User: The target is the putative fimbrial chaperone ElfD from Gammaproteobacteria.

Target sequence: MNVLNSRIFFITTLILGFFYCQLAWSANNAFEFSLQRMTYNEGSKSISIGLRNNEKKAYLVQASMRWLDESTGLQLIDKKENPPFILTPLLQKIEPEEYYEWVIKFTGSESTIPTDRESVYISQFRLIPSTSEETPNVQMNFIRALNFKVYYRPKSLEGIEIKDAEKKLSFSIDGNKIIAKNDSPIYLAFNTIKINGKEIELQELSKNVPPFGTQEYLFSNEKKITSIHWQILDEFMFPLDEKIKTVN

Starting minibinder: MTIELTFDNEDFSKITITIDLDNYTASVSSDESNLFYEIFYEDGQLYLEIRFREGDLIEEYELDIIQLPDE

Co-folded model of the target and the binder:
Amino acid sequence: MNVLNSRIFFITTLILGFFYCQLAWSANNAFEFSLQRMTYNEGSKSISIGLRNNEKKAYLVQASMRWLDESTGLQLIDKKENPPFILTPLLQKIEPEEYYEWVIKFTGSESTIPTDRESVYISQFRLIPSTSEETPNVQMNFIRALNFKVYYRPKSLEGIEIKDAEKKLSFSIDGNKIIAKNDSPIYLAFNTIKINGKEIELQELSKNVPPFGTQEYLFSNEKKITSIHWQILDEFMFPLDEKIKTVN
Amino acid sequence: MTIELTFDNEDFSKITITIDLDNYTASVSSDESNLFYEIFYEDGQLYLEIRFREGDLIEEYELDIIQLPDE
């Protein structure tokens, strides 16, 4: 009995662990969504993204496409033009326990977008609760926004995998910053960067390394860099194997 | 006047936000390793943006603080 129960338990635990590791899910259980990389392949009709409201109250969801500021990895607020995508519906109520699916559709011209490299945009979901927090002297509105990067992938780049593209990544050092150079045609995102064994500030990791371009990563450590360790995020937002560059 | 707000749920560590309405400052305390924030004061209003990074996703919490008249 004990030996048979241990074998059954082990198999069940391994299977559950395996399924859990194959799909990236949000860590915040208030809203459930996939972390999988959102790539629009040229010629596709659309892509979709779903959210489930696990909260006890309804939310009004404002959905919009935004420009990405490549120097911060955050939305670019001052640009008035719309990105070449439409995200519909623009406004949707989600009741408790409800799942809803939005559609992202390319609206640009294939003749005006690069054909040799990815382009990147943001799909933003602002989650407006039905009630607000209030104190005697202050009314506070707490609005959550989910900002998913959306990658336009030209047909010529179909099938390129991040594990292969990361082989085109290199680093150089310029004073108190490191410069990542990406000689691949797709965007690369870091899970971690460590300088002399110390992780850089989390805000710096929001920046992606653009195709055929560079990105700067600032650090506040002492002057002499002796090592750089890093991990790239794959299409499921799992870290690839750690890489190292030793500096003399 | 100082206001303290606490957000707690099953999925992440407690977030405590301390707001000093007299000095127009705020601070955030949390054990979350994937959190960063930005505080700024503009046009007589305090803004606090709390961000979480999950993989390459940026989750933002915008807190607009509106002072109500006091007796």

Reply: All structures and outcomes here are inferred from computer predictions rather than measured.

User: Would the binder swaps N9T and I65W be considered affinity-maturing?

Reply: No, predicted affinity stays about flat, so the start remains the parent. The pose shifts, but loop residue T9 only grazes the target's F142, and W65, on strand 6, merely brushes M140, as isoleucine did.

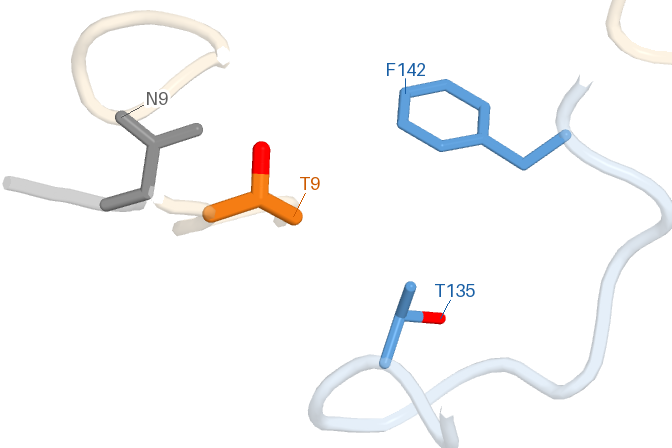
N9T near target T135 and F142, with the old side chain gray, the new orange and target residues blue. Only one of the repeated predictions is pictured each time, with dashes for its possible hydrogen bonds; the text goes by what most predictions agree on, which may be fewer bonds.

User: Would L35V with Y61Q likely compromise the binder's hold?

Reply: Yes, the predicted hold weakens, and no reliable pose emerges. The binder's loop residue L35 only skims the target, whereas Y61, on strand 6, lies against target F142 and R144 and hydrogen-bonds to the latter. Losing that ring is the likelier cause.

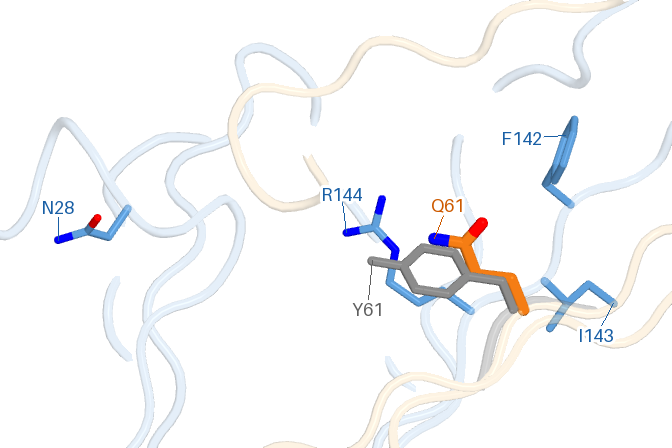
Y61Q near target F142, I143 and R144.

User: If I58L, E59Y and Y61Q were the only differences from the parent, would binding remain the same?

Reply: No, it is predicted to decrease, again without a trustworthy pose. In the parent's strand 6, I58 pairs with target N147 and E59 forms a salt bridge with R144. Both setbacks share Y61Q, making it the main suspect.

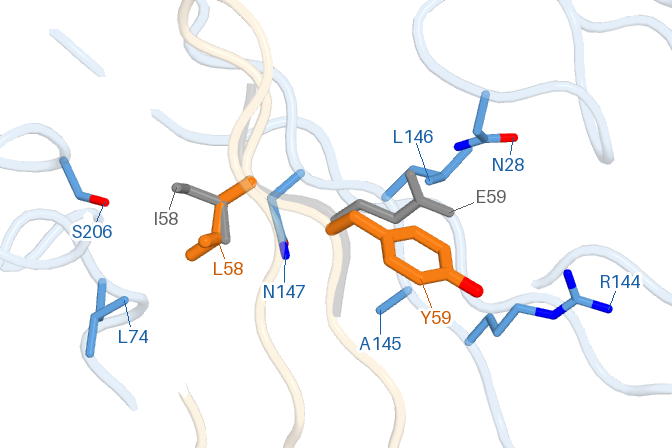
I58L and E59Y near target R144, L146 and N147.

User: Which better describes the D64S, I66K variant: stronger than the parent, or weaker?

Reply: Stronger, by prediction, and it becomes the parent. On strand 6, S64 keeps the backbone pairing with target N141, while K66 replaces packing against Q139 with backbone hydrogen bonding. Longer strand pairing may outweigh the loss of binder E62's salt bridge to R126.

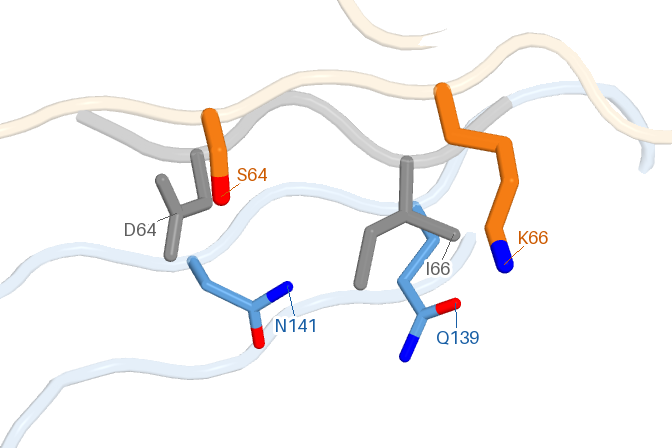
D64S and I66K beside target Q139 and N141.

User: Claim: the G55M, E59K, E62K variant and the parent bind about equally. True or false?

Reply: False; the variant is predicted to bind worse. Loop residue M55 gains packing on target L35, L233 and M237, K59 adds N29 and F33, and K62 keeps its backbone pairing. These contacts don't explain the decline, though lysines near the target's R144 and R126 could be repelled.

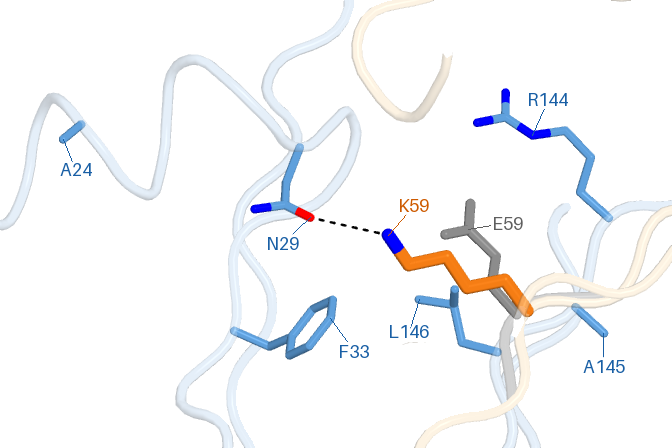
E59K near target N29, F33 and R144.

User: Do E10G, E32K and E59Y make the association less stable?

Reply: No, the modelled association becomes more stable, and all three carry forward. In a shifted pose, Y59 covers target F33 as well as L146, a hydrophobic patch suited to a ring. Loop residues G10 and K32 make little or no contact, but Y59 cannot take sole credit.

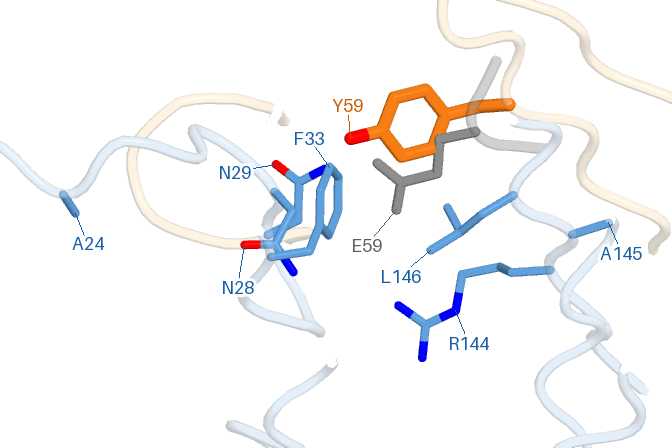
E59Y beside target F33 and L146.

User: Would F36I, I58S and E60I mature affinity?

Reply: No, predicted affinity erodes sharply. I36, on strand 4, still meets target Q203, and strand 6 stays paired, but positions 58 and 60 each give up hydrogen bonding to N147. Isoleucine cannot replace glutamate's polar tip, and serine offers little nonpolar surface, so either may contribute.

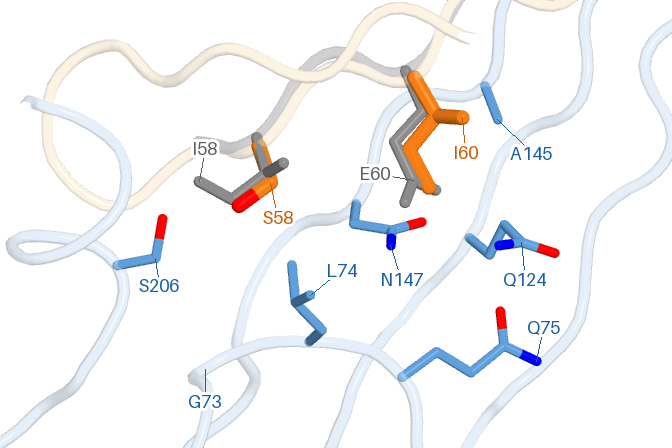
E60I and I58S around target L74, A145 and N147.

User: Would L57M with I58L likely loosen the hold?

Reply: Unlikely; the predicted hold stays about the same, and the parent stands. M57, on strand 6, loses target L35 but still nestles among F33, L146 and F148, while L58 keeps its bonds to N147. Similar hydrophobic side chains seem tolerated here.

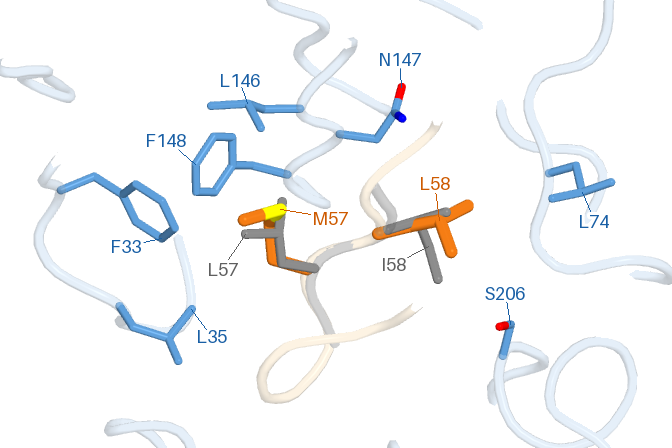
L57M and I58L near target F33, L146, N147 and F148.

User: With only D11F and E54I changed, would binding remain the same?

Reply: Yes, it is predicted to stay about level, so neither is kept. Loop residue F11 reaches target F33 and L35, where aspartate had no lasting contact, and I54, on strand 5, touches L35 as glutamate did. The added packing brings no evident benefit.

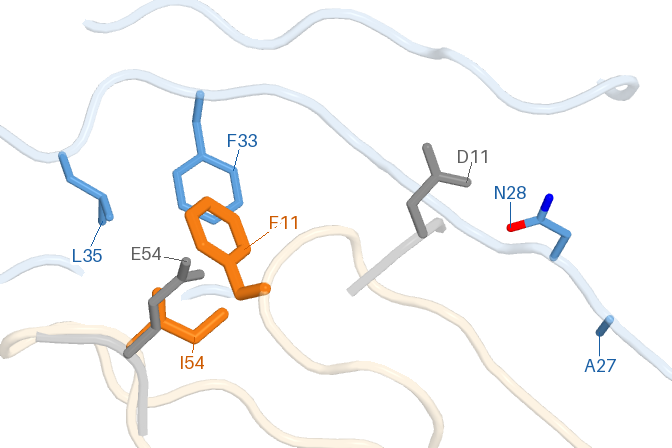
E54I and D11F near target F33 and L35.

User: Is the F36Y, R51P, D56W variant a stronger binder or a weaker one?

Reply: A far weaker one, as modelled. The pose shifts, and loop residue W56 trades aspartate's salt bridge with target K149 and hydrogen bond with Y151 for hydrophobic packing. Y36 and P51 retain their neighbors, Q203 and L74, but proline may strain strand 5. That or the lost polar anchor could be responsible.

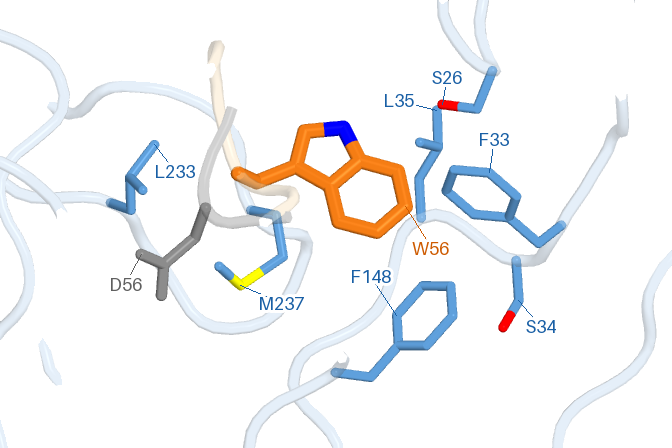
D56W among target F33, L35, F148 and M237.

User: Claim: the L5I, F7V variant binds about as well as the parent. True or false?

Reply: False; it is predicted to bind better and becomes the parent. Both strand 1 residues keep their target partners, M140 and F142, while binder I3 gains packing and E4 backbone pairing with W25. Beta-branched side chains favor strands, which may help this stretch align.

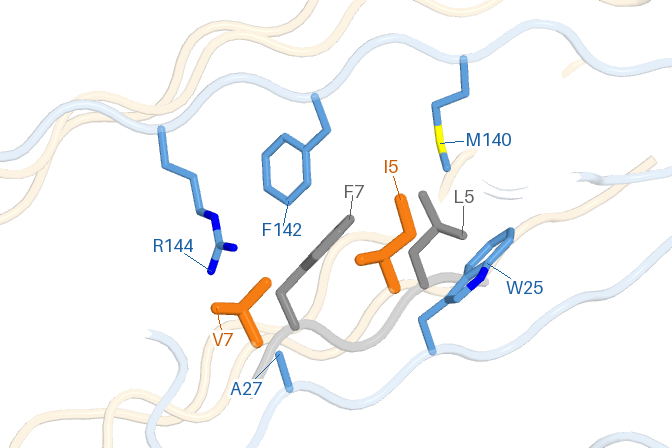
F7V and L5I near target W25, M140 and F142.

User: Do M1W and I3V destabilize the association?

Reply: Yes, it is computed to be less stable, so both are dropped. At the binder's tip, W1 exchanges target C21 for N137. The shorter V3 keeps W25 but loses V138, as does binder I65, suggesting a looser fit around that valine.

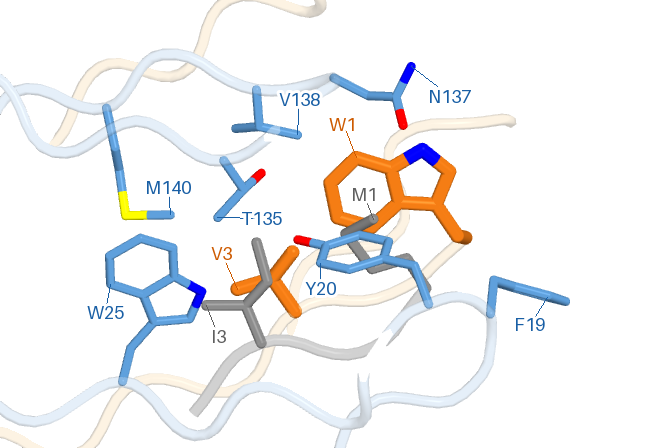
M1W and I3V near target W25, N137 and V138.

User: Would I58F, L63F and L68K count as affinity-maturing?

Reply: No, predicted affinity falls steeply. F58 adds packing on target L74, and K68, in the tail, forms a salt bridge with E134. However, F63 loses M140, and the binder's I3 and E4 lose W25. A bulky ring at 63 may displace strand 1.

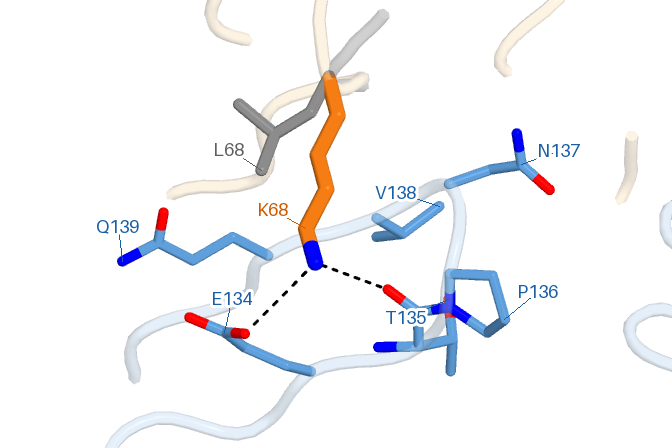
L68K near target E134, T135 and N137.

User: Would F36W, L57M and L63I likely compromise the hold?

Reply: Unlikely; the predicted hold tightens, making this the parent. W36 still rests on target Q203, I63 keeps M140 and F142, M57 again lets go of L35, and binder I58 regains L74. L57M was part of a neutral pair earlier, so the larger ring or the strand-favoring isoleucine may matter more.

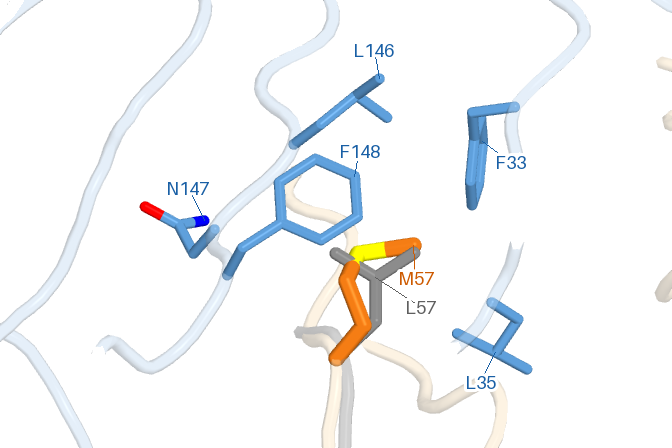
L57M among target F33, L146 and F148.

User: If R53L and Y61L were the only differences, would binding hold steady?

Reply: No, it is expected to decrease. L53, on strand 5, loses arginine's hydrogen bond to the target's F190 backbone and its packing on L202. L61 keeps F142 but loses R144. This fits a preference for tyrosine at 61, though the swaps aren't separated.

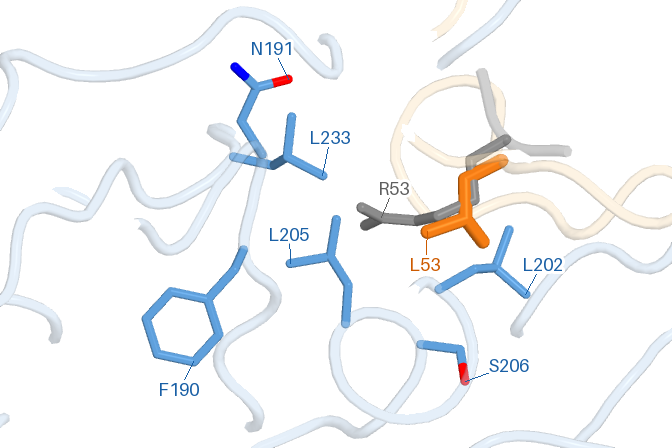
R53L near target F190, L202 and L205.

User: Is the N9D, D11F, G55K variant stronger than the parent, or weaker?

Reply: Weaker, in the prediction. All three loop residues gain target contacts: D9 a salt bridge with R144, F11 packing on N29, and K55 contact with L233 and M237. Yet binder residues 1, 3 and 4 lose contacts with L23 or W25, which may cost more. Both replacements of G55 appear in declines, so that loop may need glycine's flexibility.

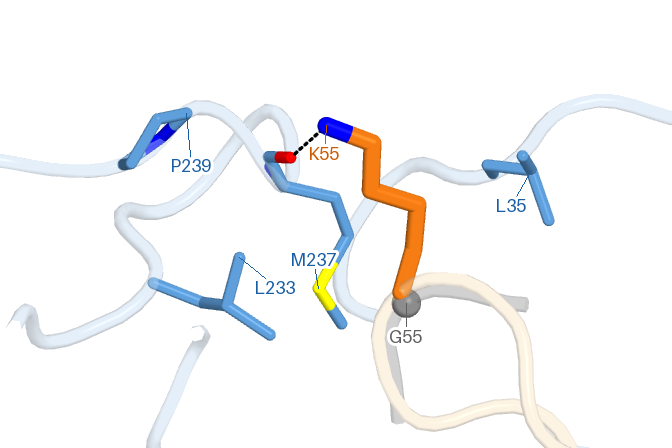
G55K beside target L233 and M237.

User: Which design is best overall, and what does this target want?

Reply: The best carries L5I, F7V, E10G, E32K, F36W, L57M, E59Y, L63I, D64S and I66K, and is predicted to bind far better than the start.

Its sequence: MTIEITVDNGDFSKITITIDLDNYTASVSSDKSNLWYEIFYEDGQLYLEIRFREGDMIYEYEISIKQLPDE

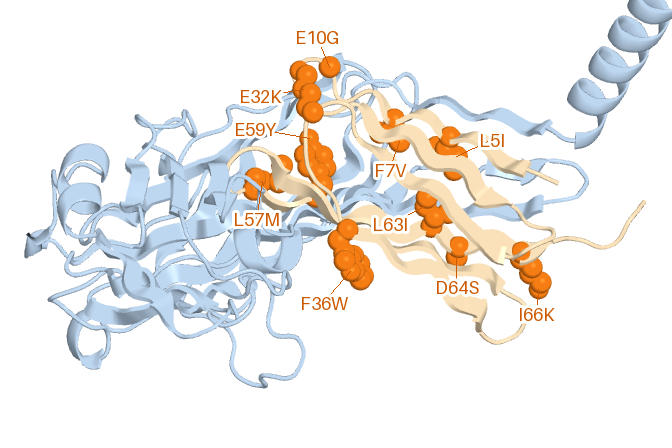
The whole final complex, with the target pale blue, the binder pale orange and changed side chains as orange spheres.

The predictions favor two paired binder strands: strand 6 along target Q139 to N147, and strand 1 along C21 to N29. They favor compact, branched side chains at 3, 5, 7 and 63 against target W25, M140 and F142, leucine or methionine at 57, isoleucine or leucine at 58, and tyrosines at 59 and 61 over L146 and R144. An aromatic at 36 meets target Q203, while binder R53, D56 and E60 supply polar anchors to F190, Y151 and N147.

They disfavor variants that remove those anchors or Y61, put bulk at 1 or 63, replace G55, or add peripheral contacts while strand 1 slips. Since every trial combines swaps, these preferences for single positions remain inferences.